Client: The target is the FMN reductase (NADH) RutF from Alphaproteobacteria: MSLRDEFIHAMSRAAATVSVVTTDGPAGRAGITVSAMTSVSADGDAPTILVCINKGASAAEPILRNGRFAVNVLCEDQQNEADIFAGRTDVEDRFADVPWDVLETGAPVLRGLAGFDCDLASADLVGTHHVIIGAVRAVRVREEGAPLIYGMRSYLKTERA

The starting minibinder is: NLKLSSRQGLDGAYFLIWVAAKFSGKMLSFSLRRKVLEELKKTGDAEEFYEIARRLLREFYPNLSEEEIEEIIEEAREYLKSQ

Co-folded model of the target and the binder:
């Protein structure tokens, strides 16, 4: 049992919201499902959000080259969207049957629980992943619904305490 | 010689920022990138876009040569023509 395997197992015990990072622009339209997402700061010139994206993902270069992206926190009823953008389906155009529009940057914004429309603020390659900071230019919030949660190798249901 | 839509100006400005960082090896700070976006998204004429872009590149990347600046501008020109 390697440290890598122990790390993956331990991380699987931590539940996280499921998000899709979406972009469009000179490098094309792309999107990818992520669970490594967090706010960084609400203060300063703009609020900031962080996502981690595998450098080998087809969406990585478009996100970096386009310089803008949305972070779309999914609702619990959006497992299909999560699977599409994780590459678990055979769809040719990931955006064809998924509703989206734009806010301020031109990045696609999905109809999720919360959308954060961002400029690319910074990106650093750490091992196999880009650590990407977005400077938020606009948000969209859905007032009803529950977040899609993934943990312990499955989608989880939530209850308010 | 081309008119730019608001979207093309926006897309061009994001492209310019990324390409300039690739040539120089250094990304502008977020505040400087916002200034570039604000100046370039207002242009409605492609040649005005490139004139402003050259001025901003000289100001924010003083280590780039004029030859490197023109290479960056040519990449932006090719990108915008393909849109």
């Amino acid at each position: 049992m390697s440290l890598r395997d122990e790390f993956i197992h331990a991380m699987s015990r931590a539940a996280a919201t499921v998000s899709v990072v979406t972009t469009d622009g000179p490098a094309g339209r792309a999107g990818i499902t992520v669970s490594a997402m967090t706010s960084v700061s609400a203060d300063g010139d703009a609020p900031t959000i962080l996502v981690c994206i595998n450098k080998g993902a087809s969406a990585a270069e478009p996100i970096l080259r386009n310089g803008r992206f949305a972070v779309n926190v999914l609702c619990e009823d959006q497992q299909n969207e999560a699977d599409i953008f994780a590459g678990r389906t055979d769809v040719e155009d990931r955006f064809a049957d998924v509703p989206w529009d734009v806010l301020e940057t031109g990045a696609p914004v999905l109809r999720g629980l919360a959308g954060f429309d961002c400029d690319l603020a910074s990106a650093d390659l750490v091992g196999t992943h880009h650590v990407i900071i977005g400077a938020v230019r606009a948000v969209r919030v859905r007032e009803e619904g529950a977040p899609l949660i993934y943990g312990m190798r499955s989608y989880l249901k939530t209850e308010r305490a | 010689n081309l008119k730019l839509s608001s979207r093309q100006g926006l897309d061009g400005a994001y492209f310019l920022i990324w390409v300039a960082a690739k040539f120089s090896g250094k990304m502008l700070s977020f505040s400087l990138r916002r200034k570039v976006l604000e100046e370039l998204k207002k242009t409605g004429d492609a040649e005005e876009f490139y004139e402003i872009a050259r001025r901003l590149l000289r100001e924010f990347y003083p280590n780039l040569s004029e030859e490197e600046i023109e290479e960056i501008i040519e990449e932006a020109r090719e990108y915008l023509k393909s849109q």

Where is the site?

Consultant: It spans the target's helical Leu64 to Asn66, strand residues Arg68, Asp119 to Ala121, Ala135 and Arg137, and loop residues Pro26, Ala27, Gly67 and Leu103 to Gly106. Every structure and outcome here is computed, however believable, and none is measured.

Client: The starting binder has no reliable pose, so no contacts to go on. What about arginine in place of its Phe15, in helix 1?

Consultant: That is expected to reduce affinity. The mutant also lacks a dependable pose, so the cause is unclear.

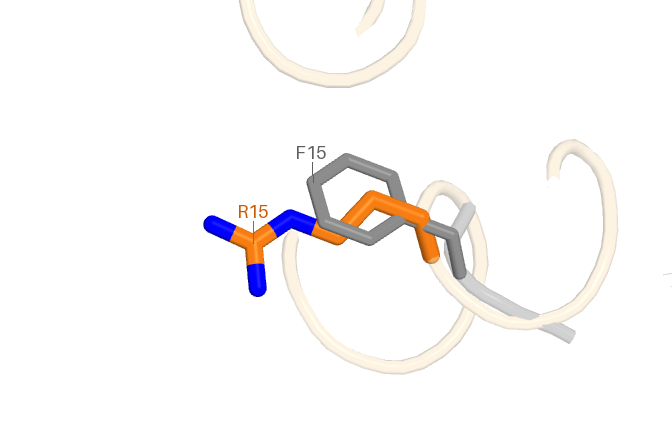
Arginine for Phe15, with the old binder overlaid on the new pose and no target residue in range; close-ups show old side chains gray, new ones orange and target residues blue. Throughout, dashed lines are the polar contacts of just the one model drawn; the text goes by what most predictions agree on, which may be fewer bonds.

Client: And serine in place of Trp18, on the same helix?

Consultant: It is about level by the score. Ser18 hydrogen-bonds to the backbone of the target's Arg65, but the starting sequence remains the working design.

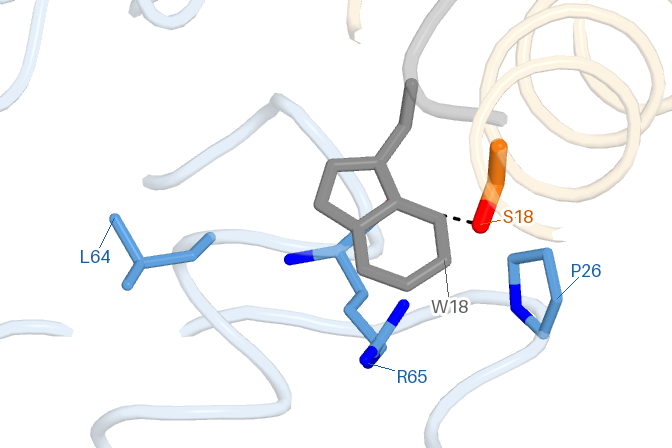
Serine for Trp18, with target Pro26, Leu64 and Arg65.

Client: Histidine in place of Trp18?

Consultant: This is predicted to strengthen binding and becomes the working design. His18 rests against the target's Pro26 and Arg65. Its compact, polar ring may fit better than tryptophan while covering more surface than serine.

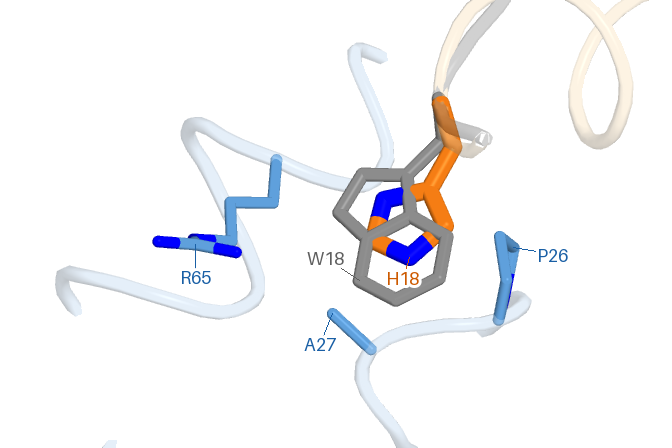
Histidine for Trp18, with target Pro26, Ala27 and Arg65.

Client: Binder Leu10, in helix 1, touches target Thr105, and Arg33, in helix 2, hydrogen-bonds to target Leu120's backbone. Suppose we put valine in place of Leu10 and leucine in place of Arg33?

Consultant: The mutant underperforms badly in silico and has no settled pose. Valine is shorter, and leucine's side chain cannot hydrogen-bond; either could matter.

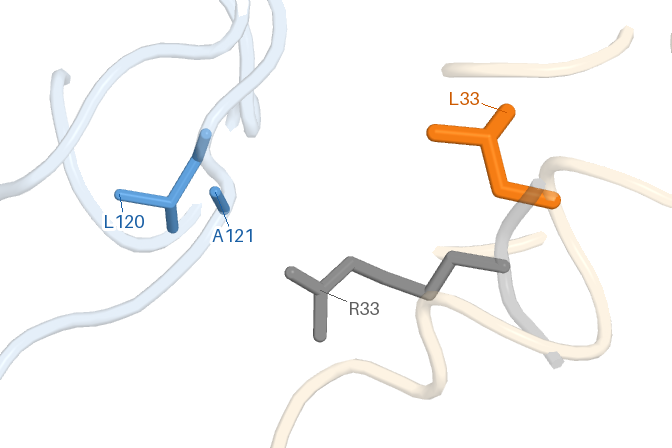
Leucine for Arg33, with target Leu120 and Ala121.

Client: What about phenylalanine in place of His18, which leans on the target's Pro26 and Arg65?

Consultant: It is expected to hurt, and the pose becomes uncertain. A ring alone seems insufficient, so histidine's size or polarity probably counts.

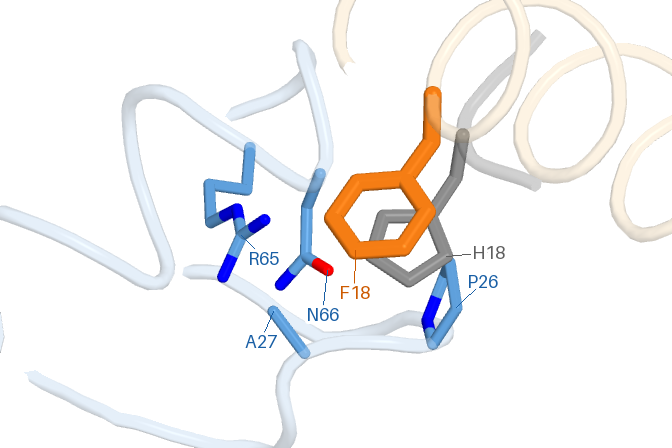
Phenylalanine for His18, with target Pro26, Ala27, Arg65 and Asn66.

Client: Binder Arg7, in helix 1, hydrogen-bonds to the target backbone at Leu103 and Glu104, close to the likewise positive Arg68. How about lysine in place of Arg7, with serine in place of Leu10, Thr105's neighbor?

Consultant: Predicted binding weakens sharply, with no trustworthy pose. Lysine keeps the charge but offers fewer hydrogen bonds, and serine gives up nonpolar surface. Their effects cannot be separated.

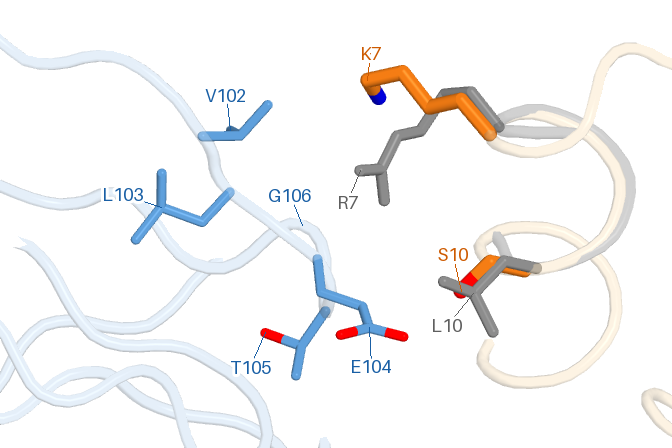
Lysine for Arg7 and serine for Leu10, with target Val102 to Gly106.

Client: And lysine in place of both Leu10 and His18, which meet the target at Thr105 and at Pro26 and Arg65, respectively?

Consultant: That is far inferior by the score, and the binder cannot be placed reliably. Added positive charge near the target's arginines may be unwelcome, though neither mutation is isolated.

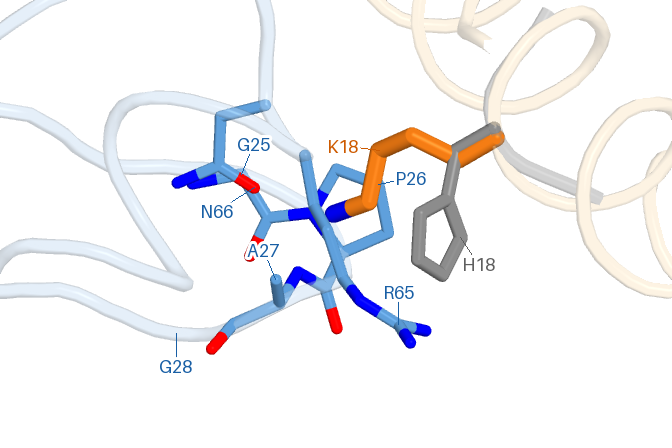
Lysine for His18, with target Gly25 to Gly28, Arg65 and Asn66.

Client: Proline in place of His18, at that same Pro26 and Arg65 patch?

Consultant: Expected affinity falls steeply, and no clear pose emerges. Proline removes the ring's reach and may also distort helix 1.

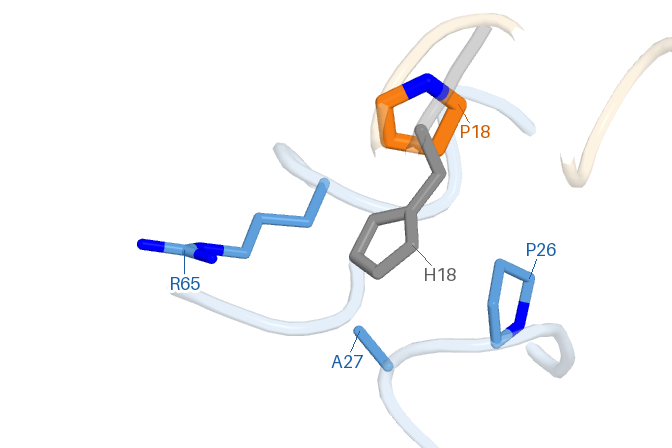
Proline for His18, with target Pro26, Ala27 and Arg65.

Client: Binder Phe15 now lies against target Pro26. What does tyrosine in place of Phe15 do?

Consultant: It underperforms in silico, leaving the pose in doubt. Arginine also fared worse here, so this spot may prefer a wholly nonpolar side chain.

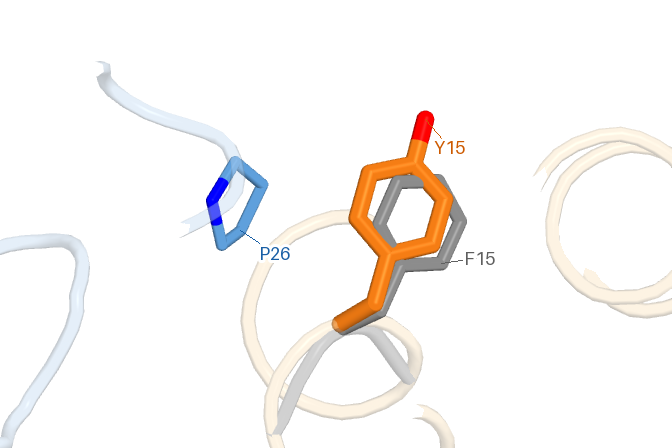
Tyrosine for Phe15, with target Pro26.

Client: Take asparagine in place of Arg7, which holds the target's Leu103 and Glu104 backbone, and histidine in place of Leu37, which grazes target Asp119 from helix 2.

Consultant: Together they are expected to hurt greatly, and no firm pose remains. Asparagine may be too short to reach that backbone, but His37 could share the blame.

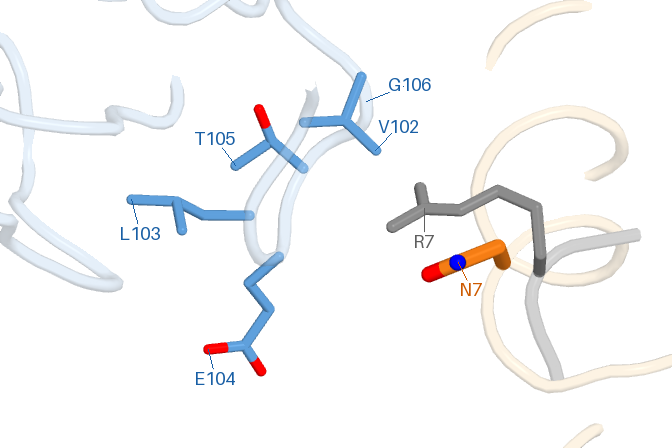
Asparagine for Arg7, with target Val102 to Gly106.

Client: Binder Tyr14, in helix 1, sits against target Arg68 and Thr105 and hydrogen-bonds to Asp119. What about phenylalanine in place of Tyr14?

Consultant: This is predicted to weaken binding greatly, with no dependable pose. Only the hydroxyl is removed, which suggests its bond to Asp119 anchors the interface.

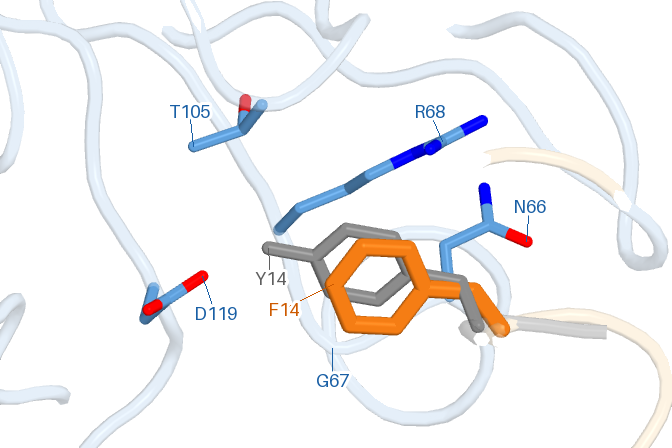
Phenylalanine for Tyr14, with target Asn66 to Arg68, Thr105 and Asp119.

Client: Phenylalanine in place of Leu10, against the target's Thr105?

Consultant: By the score it is much inferior, and its placement is uncertain. Both residues are hydrophobic, so shape probably matters beside this loop.

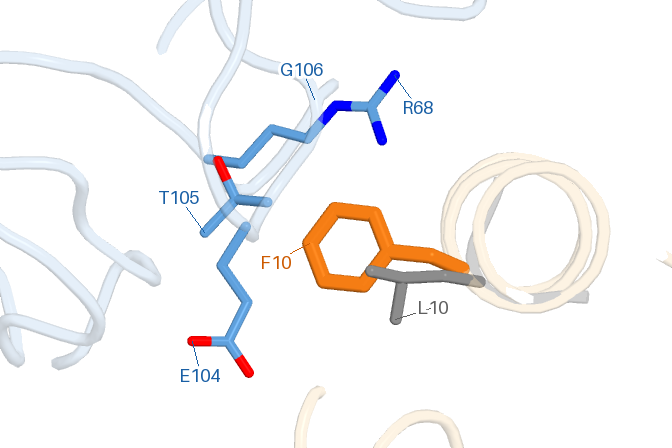
Phenylalanine for Leu10, with target Arg68 and Glu104 to Gly106.

Client: In helix 2, Phe30 covers the target's Leu120, Ala121 and Ala135, while Leu37 brushes Asp119. How about tyrosine in place of each?

Consultant: The mutant strongly outperforms in silico and becomes the working design. Tyr30 hydrogen-bonds to Asp119 and contacts it, Ala121 and Ala135. Tyr37 also rests on Asp119, and binder Arg7 gains a hydrogen bond to target Thr105's backbone. Surrounding the aspartate while satisfying its carboxylate plausibly helps, but the credit belongs to the pair.

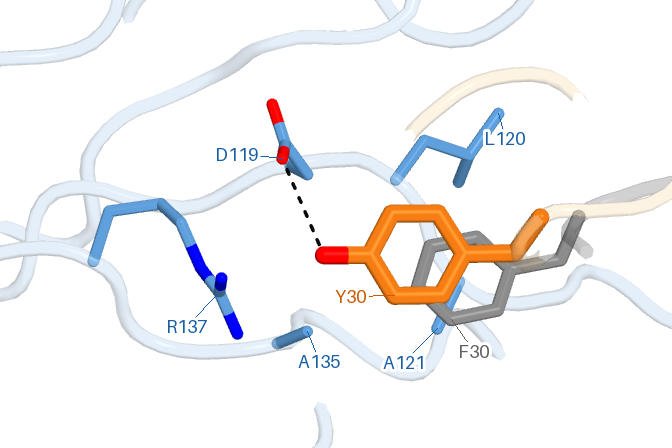
Tyrosine for Phe30, with target Asp119 to Ala121, Ala135 and Arg137.

Client: Ala21, in helix 1, has no consistent target contact. Valine in place of Ala21?

Consultant: It is expected to enhance affinity and joins the working design. Val21 only skims the target's Arg65, so contacts explain little; it may fill a small gap at the edge.

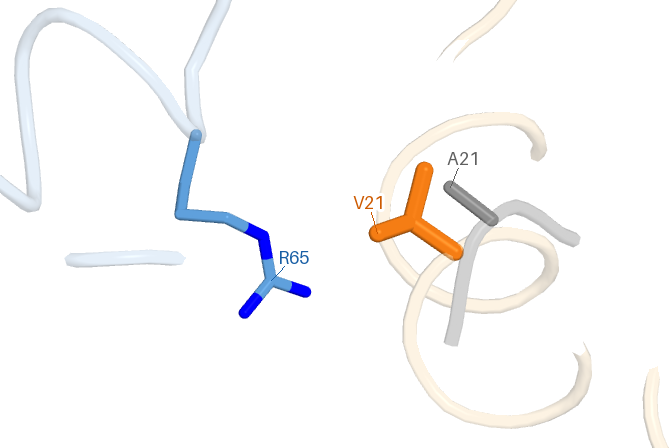
Valine for Ala21, with target Arg65.

Client: In helix 2, Tyr37 lies on target Asp119 and Lys41 forms a salt bridge with target Glu104. What about lysine in place of Tyr37 and alanine in place of Lys41?

Consultant: They are expected to reduce affinity greatly. Lys37 makes a salt bridge with Asp119, but Ala41 has no lasting contact. Binder Tyr14 also loses its contact with Thr105, and Tyr30 its hydrogen bond to Asp119. The new charge pair apparently cannot repay those losses.

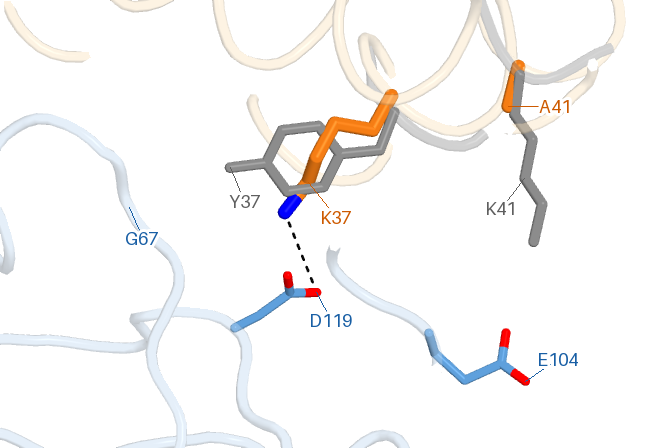
Lysine for Tyr37 and alanine for Lys41, with target Gly67, Glu104 and Asp119.

Client: Tyr14 engages the target's Arg68, Thr105 and Asp119, and His18 now contacts Pro26, Ala27 and Arg65, hydrogen-bonding to that arginine. Suppose we use histidine in place of Tyr14 and glutamate in place of His18?

Consultant: The mutant is far inferior by the score, without a credible pose. His14 may fall short of Asp119, and Glu18 lacks a ring, though its charge might suit Arg65. Either could be responsible.

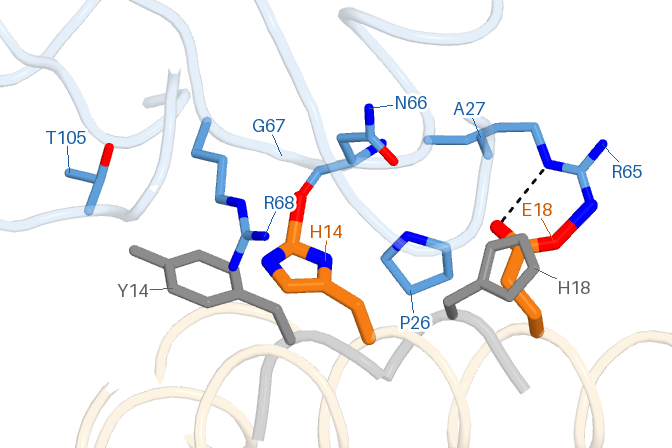
Histidine for Tyr14 and glutamate for His18, with target Pro26, Ala27, Arg65 to Arg68 and Thr105.

Client: Leu10 now only lightly touches target Glu104 and Thr105. Glutamine in place of Leu10?

Consultant: That is predicted to weaken binding substantially. Gln10 hydrogen-bonds to Glu104's backbone and binder Arg33 to target Ala121's, yet Tyr14 loses its contact with Thr105. Leucine's particular nonpolar shape may help seat its neighbors, consistent with every replacement tried there.

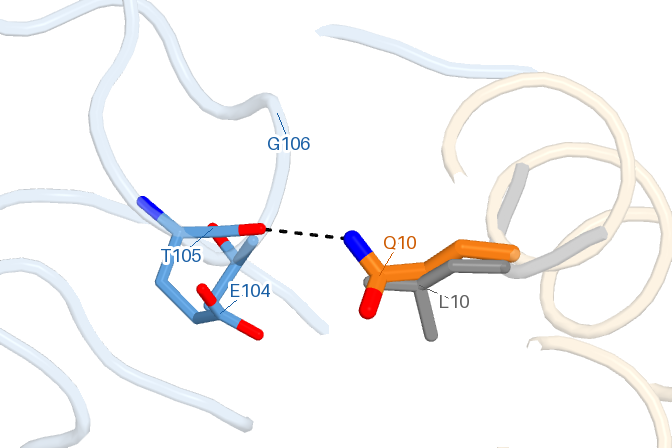
Glutamine for Leu10, with target Glu104 to Gly106.

Client: Tyr30 bonds to target Asp119 and touches Ala121 and Ala135, while Arg33 holds Leu120's backbone. What about arginine in place of Tyr30 and histidine in place of Arg33?

Consultant: In silico it underperforms heavily, with no reliable pose. Losing the ring over the alanines or the long reach to the backbone could each explain that.

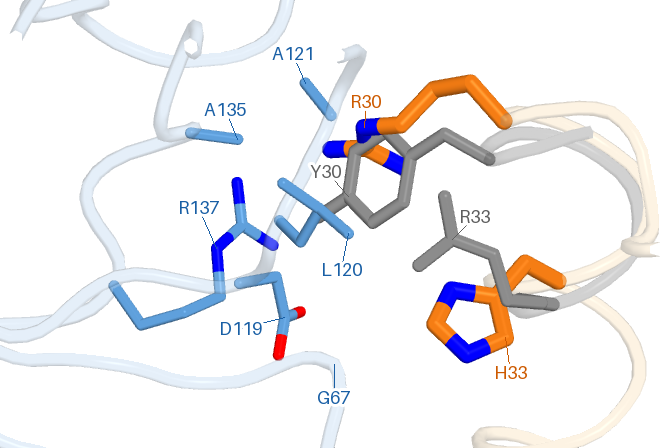
Arginine for Tyr30 and histidine for Arg33, with target Gly67, Asp119 to Ala121, Ala135 and Arg137.

Client: Which design is best overall?

Consultant: The one carrying His18, Val21, Tyr30 and Tyr37. It is far superior to the start by the score, and its predicted interface is confident: NLKLSSRQGLDGAYFLIHVAVKFSGKMLSYSLRRKVYEELKKTGDAEEFYEIARRLLREFYPNLSEEEIEEIIEEAREYLKSQ

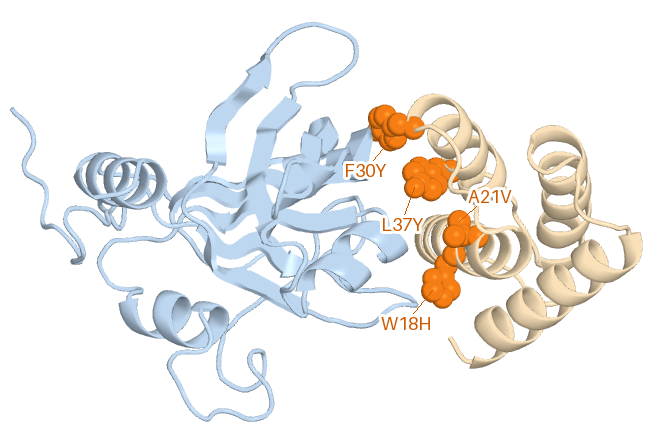
The final complex, with the target pale blue, the binder pale orange and side chains that differ from the start as orange spheres.

Client: What does this target want from a binder?

Consultant: The predictions favor surrounding target Asp119 with tyrosines at binder positions 14, 30 and 37, the first two hydrogen-bonding to it, plus a salt bridge from Arg34. By the target's Pro26 and Arg65, they favor nonpolar Phe15, compact, polar His18 and Val21 at the edge.

Binder Arg7 and Arg33 reach the target's backbone, while Asp11 and Lys41 pair with target Arg68 and Glu104. These look worth keeping, though none was changed alone.

The predictions argue against removing Tyr14's hydroxyl, replacing Leu10, adding polarity at 15, or putting proline or a larger ring at 18. A new hydrogen bond or salt bridge is not expected to help when it comes at the cost of the tyrosines' existing contacts.